Reading a Minibinder Interface, One Side Chain at a Time

We start with a 90-residue minibinder that, in the model, lays two helices against a largely helical patch of its target, a glutathione S-transferase 4-like protein from Limulus polyphemus.

The starting design: GLSPMGYRAKRRQLRRQRKSRERYIKKLIRRAERQMADAQKAIREGKDVEENKQTKREARIAFKTLERLLRLNDEGYKKDLREADEEFAQ

The target: MPYKIIDYDFTTEADLARLILDYKGIEYESVRLSKENAAEAEATAPFGKLPILEEDGEVTVGGPALPSYLAMKHDFAGSDIKQKGKCATIIVGLREMFVKFRQEDMMKLTQEEKVCLFCLIIK

Co-folded model of the target and the binder:
Amino acid sequence: MPYKIIDYDFTTEADLARLILDYKGIEYESVRLSKENAAEAEATAPFGKLPILEEDGEVTVGGPALPSYLAMKHDFAGSDIKQKGKCATIIVGLREMFVKFRQEDMMKLTQEEKVCLFCLIIK
Amino acid sequence: GLSPMGYRAKRRQLRRQRKSRERYIKKLIRRAERQMADAQKAIREGKDVEENKQTKREARIAFKTLERLLRLNDEGYKKDLREADEEFAQ
């Protein structure tokens, strides 16, 4: 399995990364940890906090960089530098949507509902 | 506990956040309505029919989700106010 996304079970910070992978049809493992069970994973995180991405057993990216990394790696907006810049712009816009809503409200949404909000913004 | 000035500032902050979220959700509702209308027009004109049917379905779900988020925003605001009231009373 090429990707494992590890996040807390009480936050939605990794949602955008998951939505990007879902949109591209890329398989991944999603792990959500209680605060009490997160210590080992936090120790592997660059700044001691989740979310993190593991690729082939190695932590490669964490935190707010996670959706941009995945979007760029999987050619969400193309491969040249101008297209990568446009991709980063789209990711910022999507992140602004996710932080605009109350986290508790976002946690009540189904995955399908989140995907449809994602599609509303990118289309 | 919150001081009287900190309490008033917190309640004002919560009101501003509620209004900001409300405006943003309403903006997205209008976007969803436009996407549904544009997709339906394209379907009637025979343009990319299956793609536009999918877009219309997605926009309709987004629309309903945003209407629910609008209600949850009001409910969340009231909950946050109650929590601030309790913190002030400590």

The binder's first helix runs past the target's M97, K100, F101 and L120. Its second covers the target's L109, C116 and L117, with salt bridges to R102, E104, E113 and K123. Every structure and binding effect we discuss is a computed prediction, and none has been measured. Each variant makes a change to the best binder so far, which we call the incumbent.

We begin with K79R, on the binder's second helix. The lysine forms a salt bridge with the target's E104 while sitting near the positively charged R102. Taken alone, this variant is predicted to bind about as tightly as the incumbent. Arginine keeps both the attraction and the repulsion, which probably leaves the balance where it was. We keep the lysine.

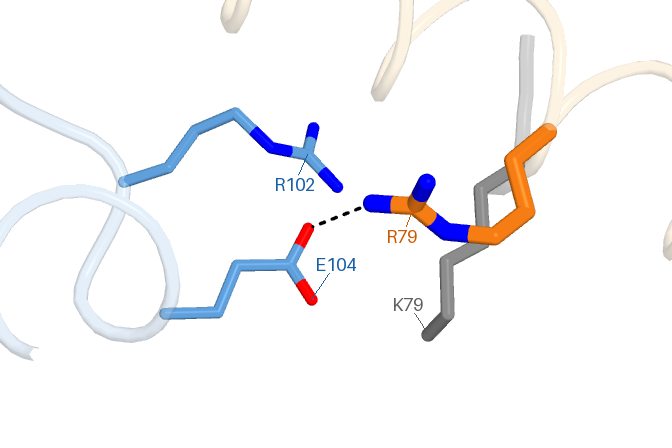
K79R beside the target's R102 and E104, with the old side chain in gray, the new one in orange and target residues in blue. Throughout, dashed lines are the polar contacts of just the one model drawn; the discussion ignores those that don't recur across predictions.

Y24L is on the first helix, where the tyrosine rests against the target's M97, K100 and F101. Computationally, this binder compares favorably with the incumbent, and it takes over. Leucine touches the same residues, while the binder's L28 shifts from M97 to I121 and its S20 loses a hydrogen bond to K100. The contacts offer no clear explanation, though a smaller side chain may let the helix settle more comfortably.

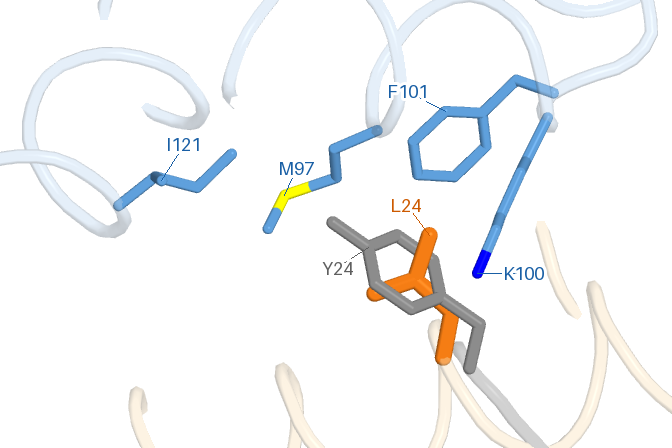
Y24L with the target's M97, K100, F101 and I121.

Now I61T, which replaces a second-helix isoleucine lying against the target's E112, E113 and C116. Predicted affinity shows no real departure from the incumbent. Threonine retains only the C116 contact, suggesting that brushing the glutamates contributes little. The isoleucine stays.

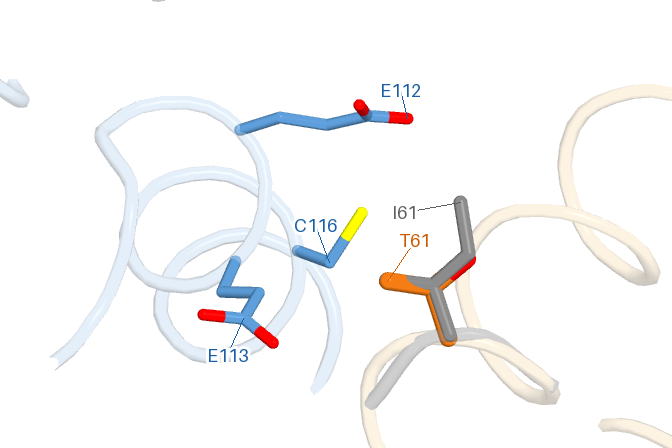
I61T with the target's E112, E113 and C116.

R31E reverses a charge on the first helix. The arginine leans on the target's L120 and donates hydrogen bonds to the backbone of L120, I121 and K123. The computed verdict is that binding holds steady. Glutamate still touches L120 but cannot donate those bonds. Perhaps they gain little over hydrogen bonds to water. We keep the arginine.

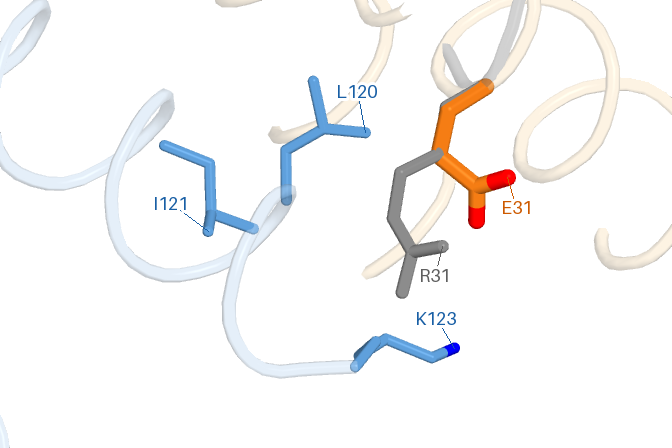
R31E with the target's L120, I121 and K123.

With A62L we enlarge a second-helix alanine that sits against the target's C116, L117 and L120. The model says this probably impairs binding, so the alanine remains. Leucine meets the same neighbors, but the binder's Q35 loses both its hydrogen bond and its packing at L120, and L28 slides from I121 to L120. The likely reading is that this space is already full, and extra bulk pushes the first helix out of position.

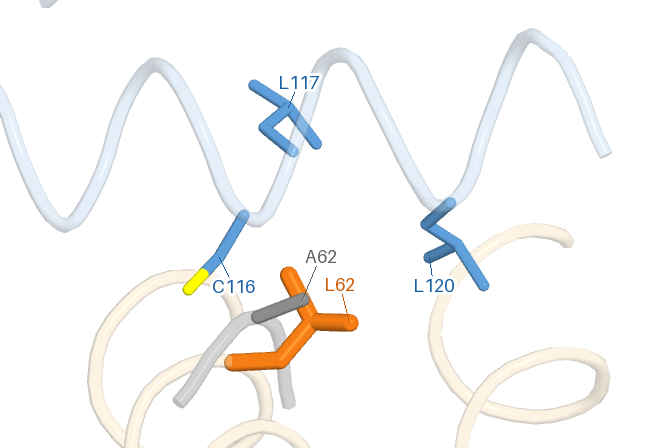
A62L with the target's C116, L117 and L120.

A32S changes a first-helix alanine that also touches the target's L120. By itself, it is expected to bind about as well as the incumbent. Serine holds the same contact and nothing else shifts, so a small hydroxyl group seems to be tolerated. We stay with alanine.

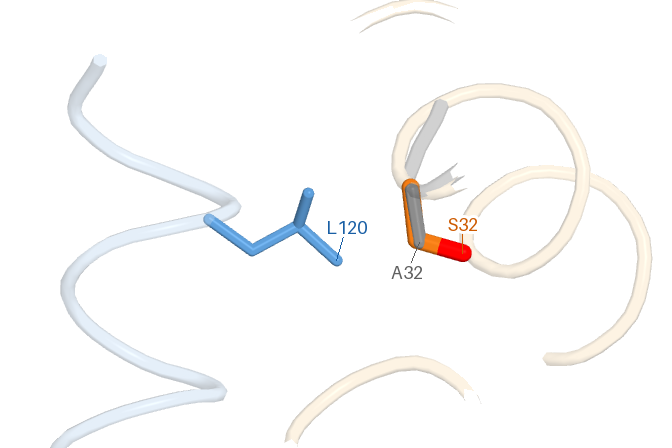
A32S next to the target's L120.

In L72F, the second-helix leucine being replaced lies against the target's D105 and K108. In the calculation, the variant binds comparably to the incumbent. Phenylalanine touches the same pair, and these charged residues presumably offer a larger nonpolar group no extra reward. The change is not adopted.

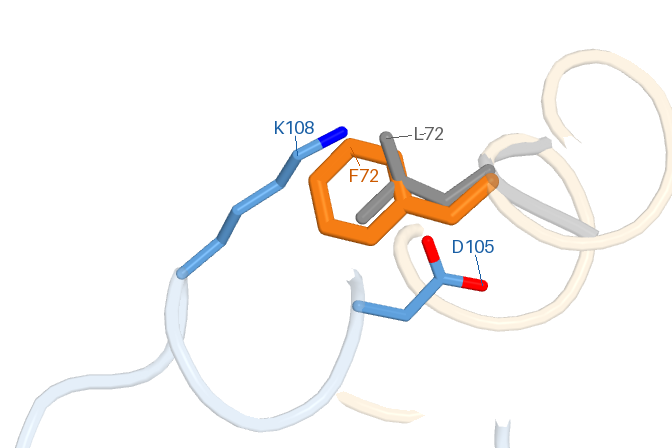
L72F with the target's D105 and K108.

K79N takes the charge off the lysine that pairs with the target's E104 near R102. The affinity forecast is essentially unchanged. Asparagine makes no lasting contact with the target. Losing the attraction and the repulsion together may cancel out, or both may be weak to begin with. The lysine stays.

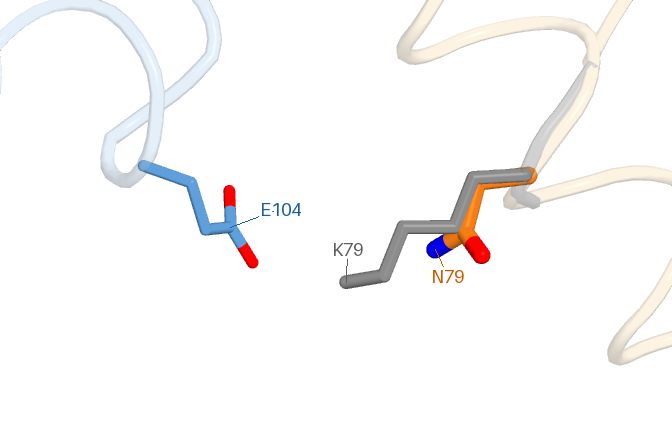
K79N near the target's E104.

L66K puts a charge on the second helix, where leucine packs against the target's L117. Here the predicted verdict is much worse binding, and we keep the leucine. Lysine finds no stable partner on the target, and the binder's A62 loses touch with C116. We can infer a double cost, with hydrophobic packing gone and a charge placed in greasy surroundings that cannot compensate for it.

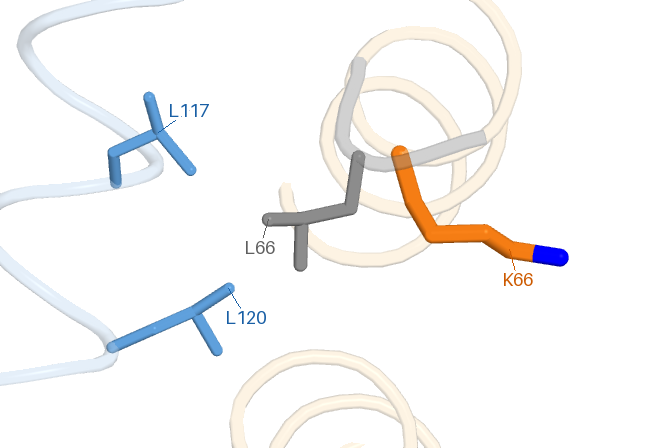
L66K with the target's L117 and L120.

Back on the first helix, L28F replaces a leucine whose only partner is now the target's I121. According to the model, it probably improves binding, and it becomes the incumbent. Phenylalanine keeps I121 and reaches across to E96, M97 and F101. The binder's L66 also gains contact with F101, and R31 packs against I121. The ring appears to fill space that leucine left open, joining neighboring hydrophobic patches.

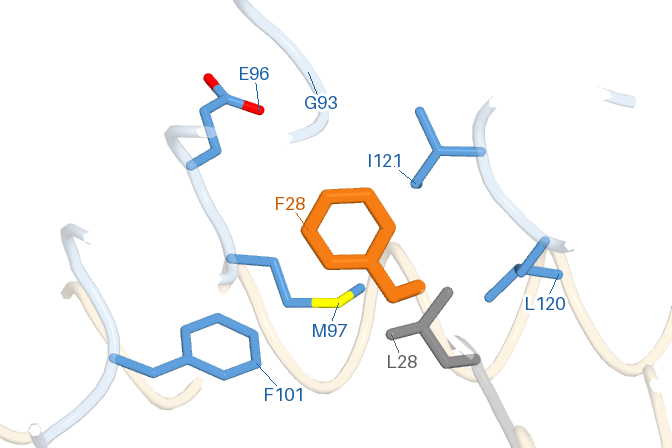
L28F among the target's G93, E96, M97, F101, L120 and I121.

We revisit K79R in this new background, where the lysine only grazes the target's E104. On its own, the change is predicted to leave binding about as tight as before. Arginine restores the salt bridge to E104 but also brings its charge near R102, so the two effects may offset each other. Again we keep lysine.

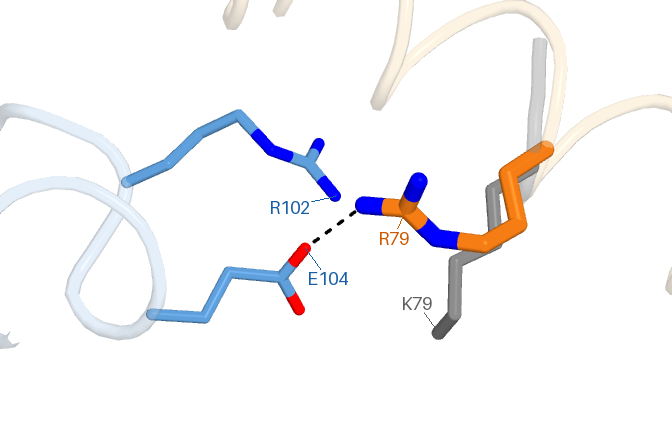
K79R with the target's R102 and E104.

I25F enlarges a first-helix isoleucine that rests on the target's F101. Computationally, this binder compares unfavorably with the incumbent, and we set it aside. The new ring still touches F101, but the binder's F28 loses both F101 and E96. The two binder rings seem to compete for room, with the newcomer disturbing the more useful one.

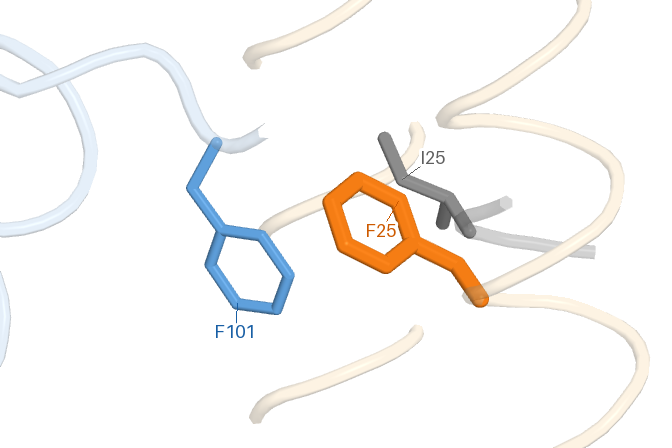
I25F against the target's F101.

F28I exchanges the ring spanning the target's E96, M97, F101 and I121 for a branched aliphatic side chain. Predicted affinity declines from the incumbent. Isoleucine reaches only L120 and I121, and the binder's L66 loses F101 as well. It is hydrophobic but apparently too short to bridge the patch, so phenylalanine stays.

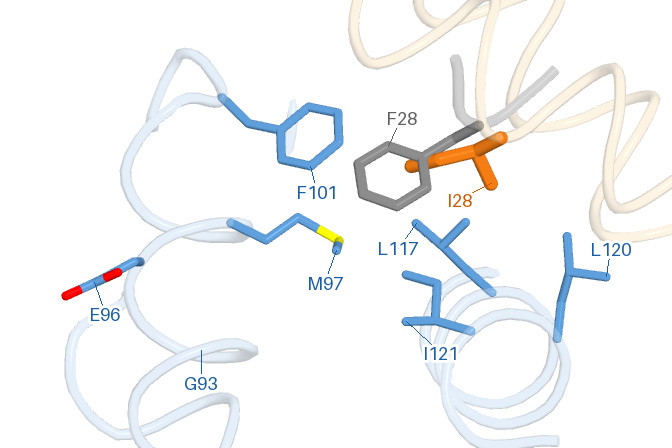
F28I among the target's G93, E96, M97, F101, L117, L120 and I121.

Next is L72N, at a leucine that now touches only the target's D105. The modelled verdict is improved binding, and this is our new incumbent. Asparagine keeps the D105 contact. Elsewhere, the binder's R21 gains a hydrogen bond to the backbone of K100 and I61 regains E113, while L69 loses L109. These shifts do not settle the cause, but a polar side chain plausibly suits a neighboring aspartate better than a greasy one does.

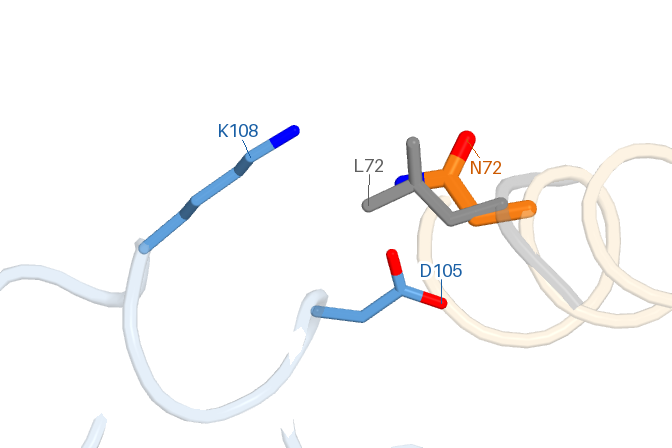
L72N with the target's D105 and K108.

N72S shortens that asparagine beside the target's D105. In the model, it probably makes no difference to binding. Serine only skims R102 and D105, which suggests that being small and polar matters more here than any particular contact. We carry asparagine forward.

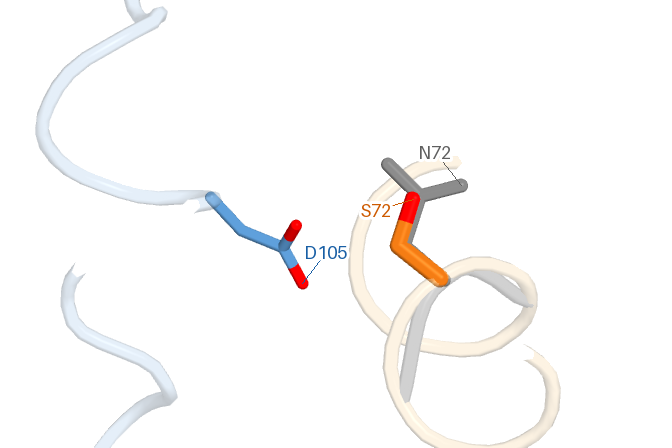
N72S near the target's D105.

F28L returns the original leucine in place of the ring touching the target's E96, M97, F101 and I121. Taken alone, this variant is expected to bind less tightly than the incumbent. Leucine holds on to I121 only, and the binder's R31 stops packing against that residue. This supports the idea that the ring's reach is what counts, and we retain it.

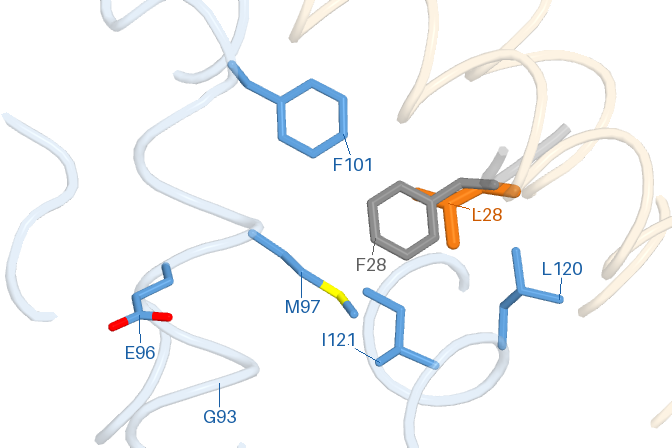
F28L among the target's G93, E96, M97, F101, L120 and I121.

D80E lengthens a second-helix aspartate that forms a salt bridge with the target's R102. Its computed binding is comparable to the incumbent's. Glutamate makes the same bridge, so the pairing seems to accommodate either length. The aspartate stays.

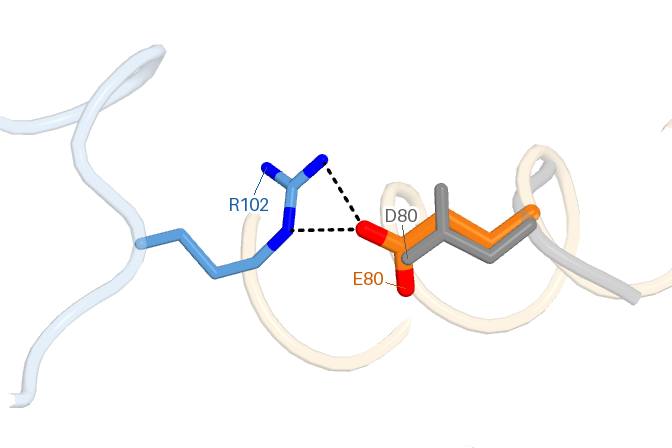
D80E with the target's R102.

L24Y puts the starting tyrosine back where leucine now touches the target's E96 and K100. Predicted affinity falls far below the incumbent's, and leucine remains. Tyrosine contacts M97 and K100, and hydrogen bonds form from the binder's S20 to K100 and from its N72 to D105. But the binder's F28, one helical turn away, loses E96 and F101. Tyrosine was already the poorer choice before F28 arrived, and now it appears to crowd that ring too, a cost the added hydrogen bonds do not repay.

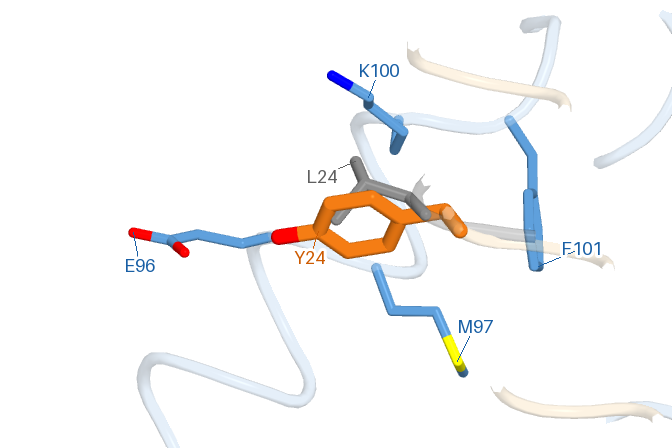
L24Y with the target's E96, M97, K100 and F101.

The best design overall is therefore Y24L+L28F+L72N. It is predicted to bind far better than the starting design, and its interface is modelled with confidence.

Its sequence: GLSPMGYRAKRRQLRRQRKSRERLIKKFIRRAERQMADAQKAIREGKDVEENKQTKREARIAFKTLERLLRNNDEGYKKDLREADEEFAQ

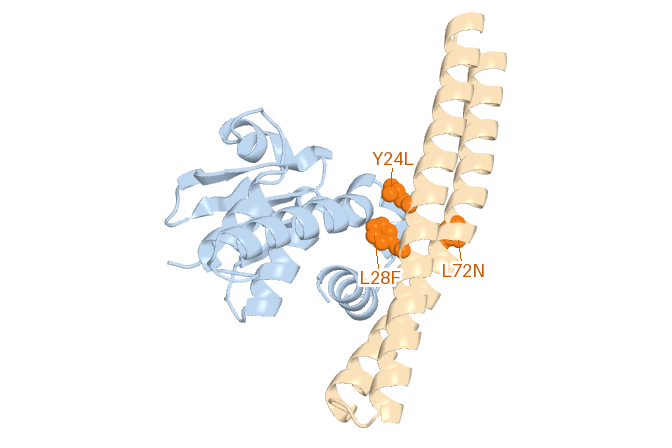
The whole final complex, with the target in pale blue, the binder in pale orange and the side chains that differ from the start as orange spheres.

So what does this target want? The predictions favor well-fitted hydrophobic packing across its M97, F101, L117, L120 and I121. On the binder, that means phenylalanine at 28, where leucine and isoleucine fall short, and leucine at 66, where lysine is very costly. The neighbors need to leave room, with leucine preferred to tyrosine at 24, isoleucine to phenylalanine at 25, and alanine to leucine at 62. Beside the target's D105, the predictions favor a small polar residue at binder position 72, either asparagine or serine.

The changes tried at binder positions 31, 32, 61, 79 and 80 make little predicted difference, even when a salt bridge or hydrogen bond disappears, although position 80 is only tested with an acidic side chain. What the predictions warn against is putting charge into the hydrophobic center, shrinking the ring that spans it, or adding bulk that displaces a well-placed neighbor.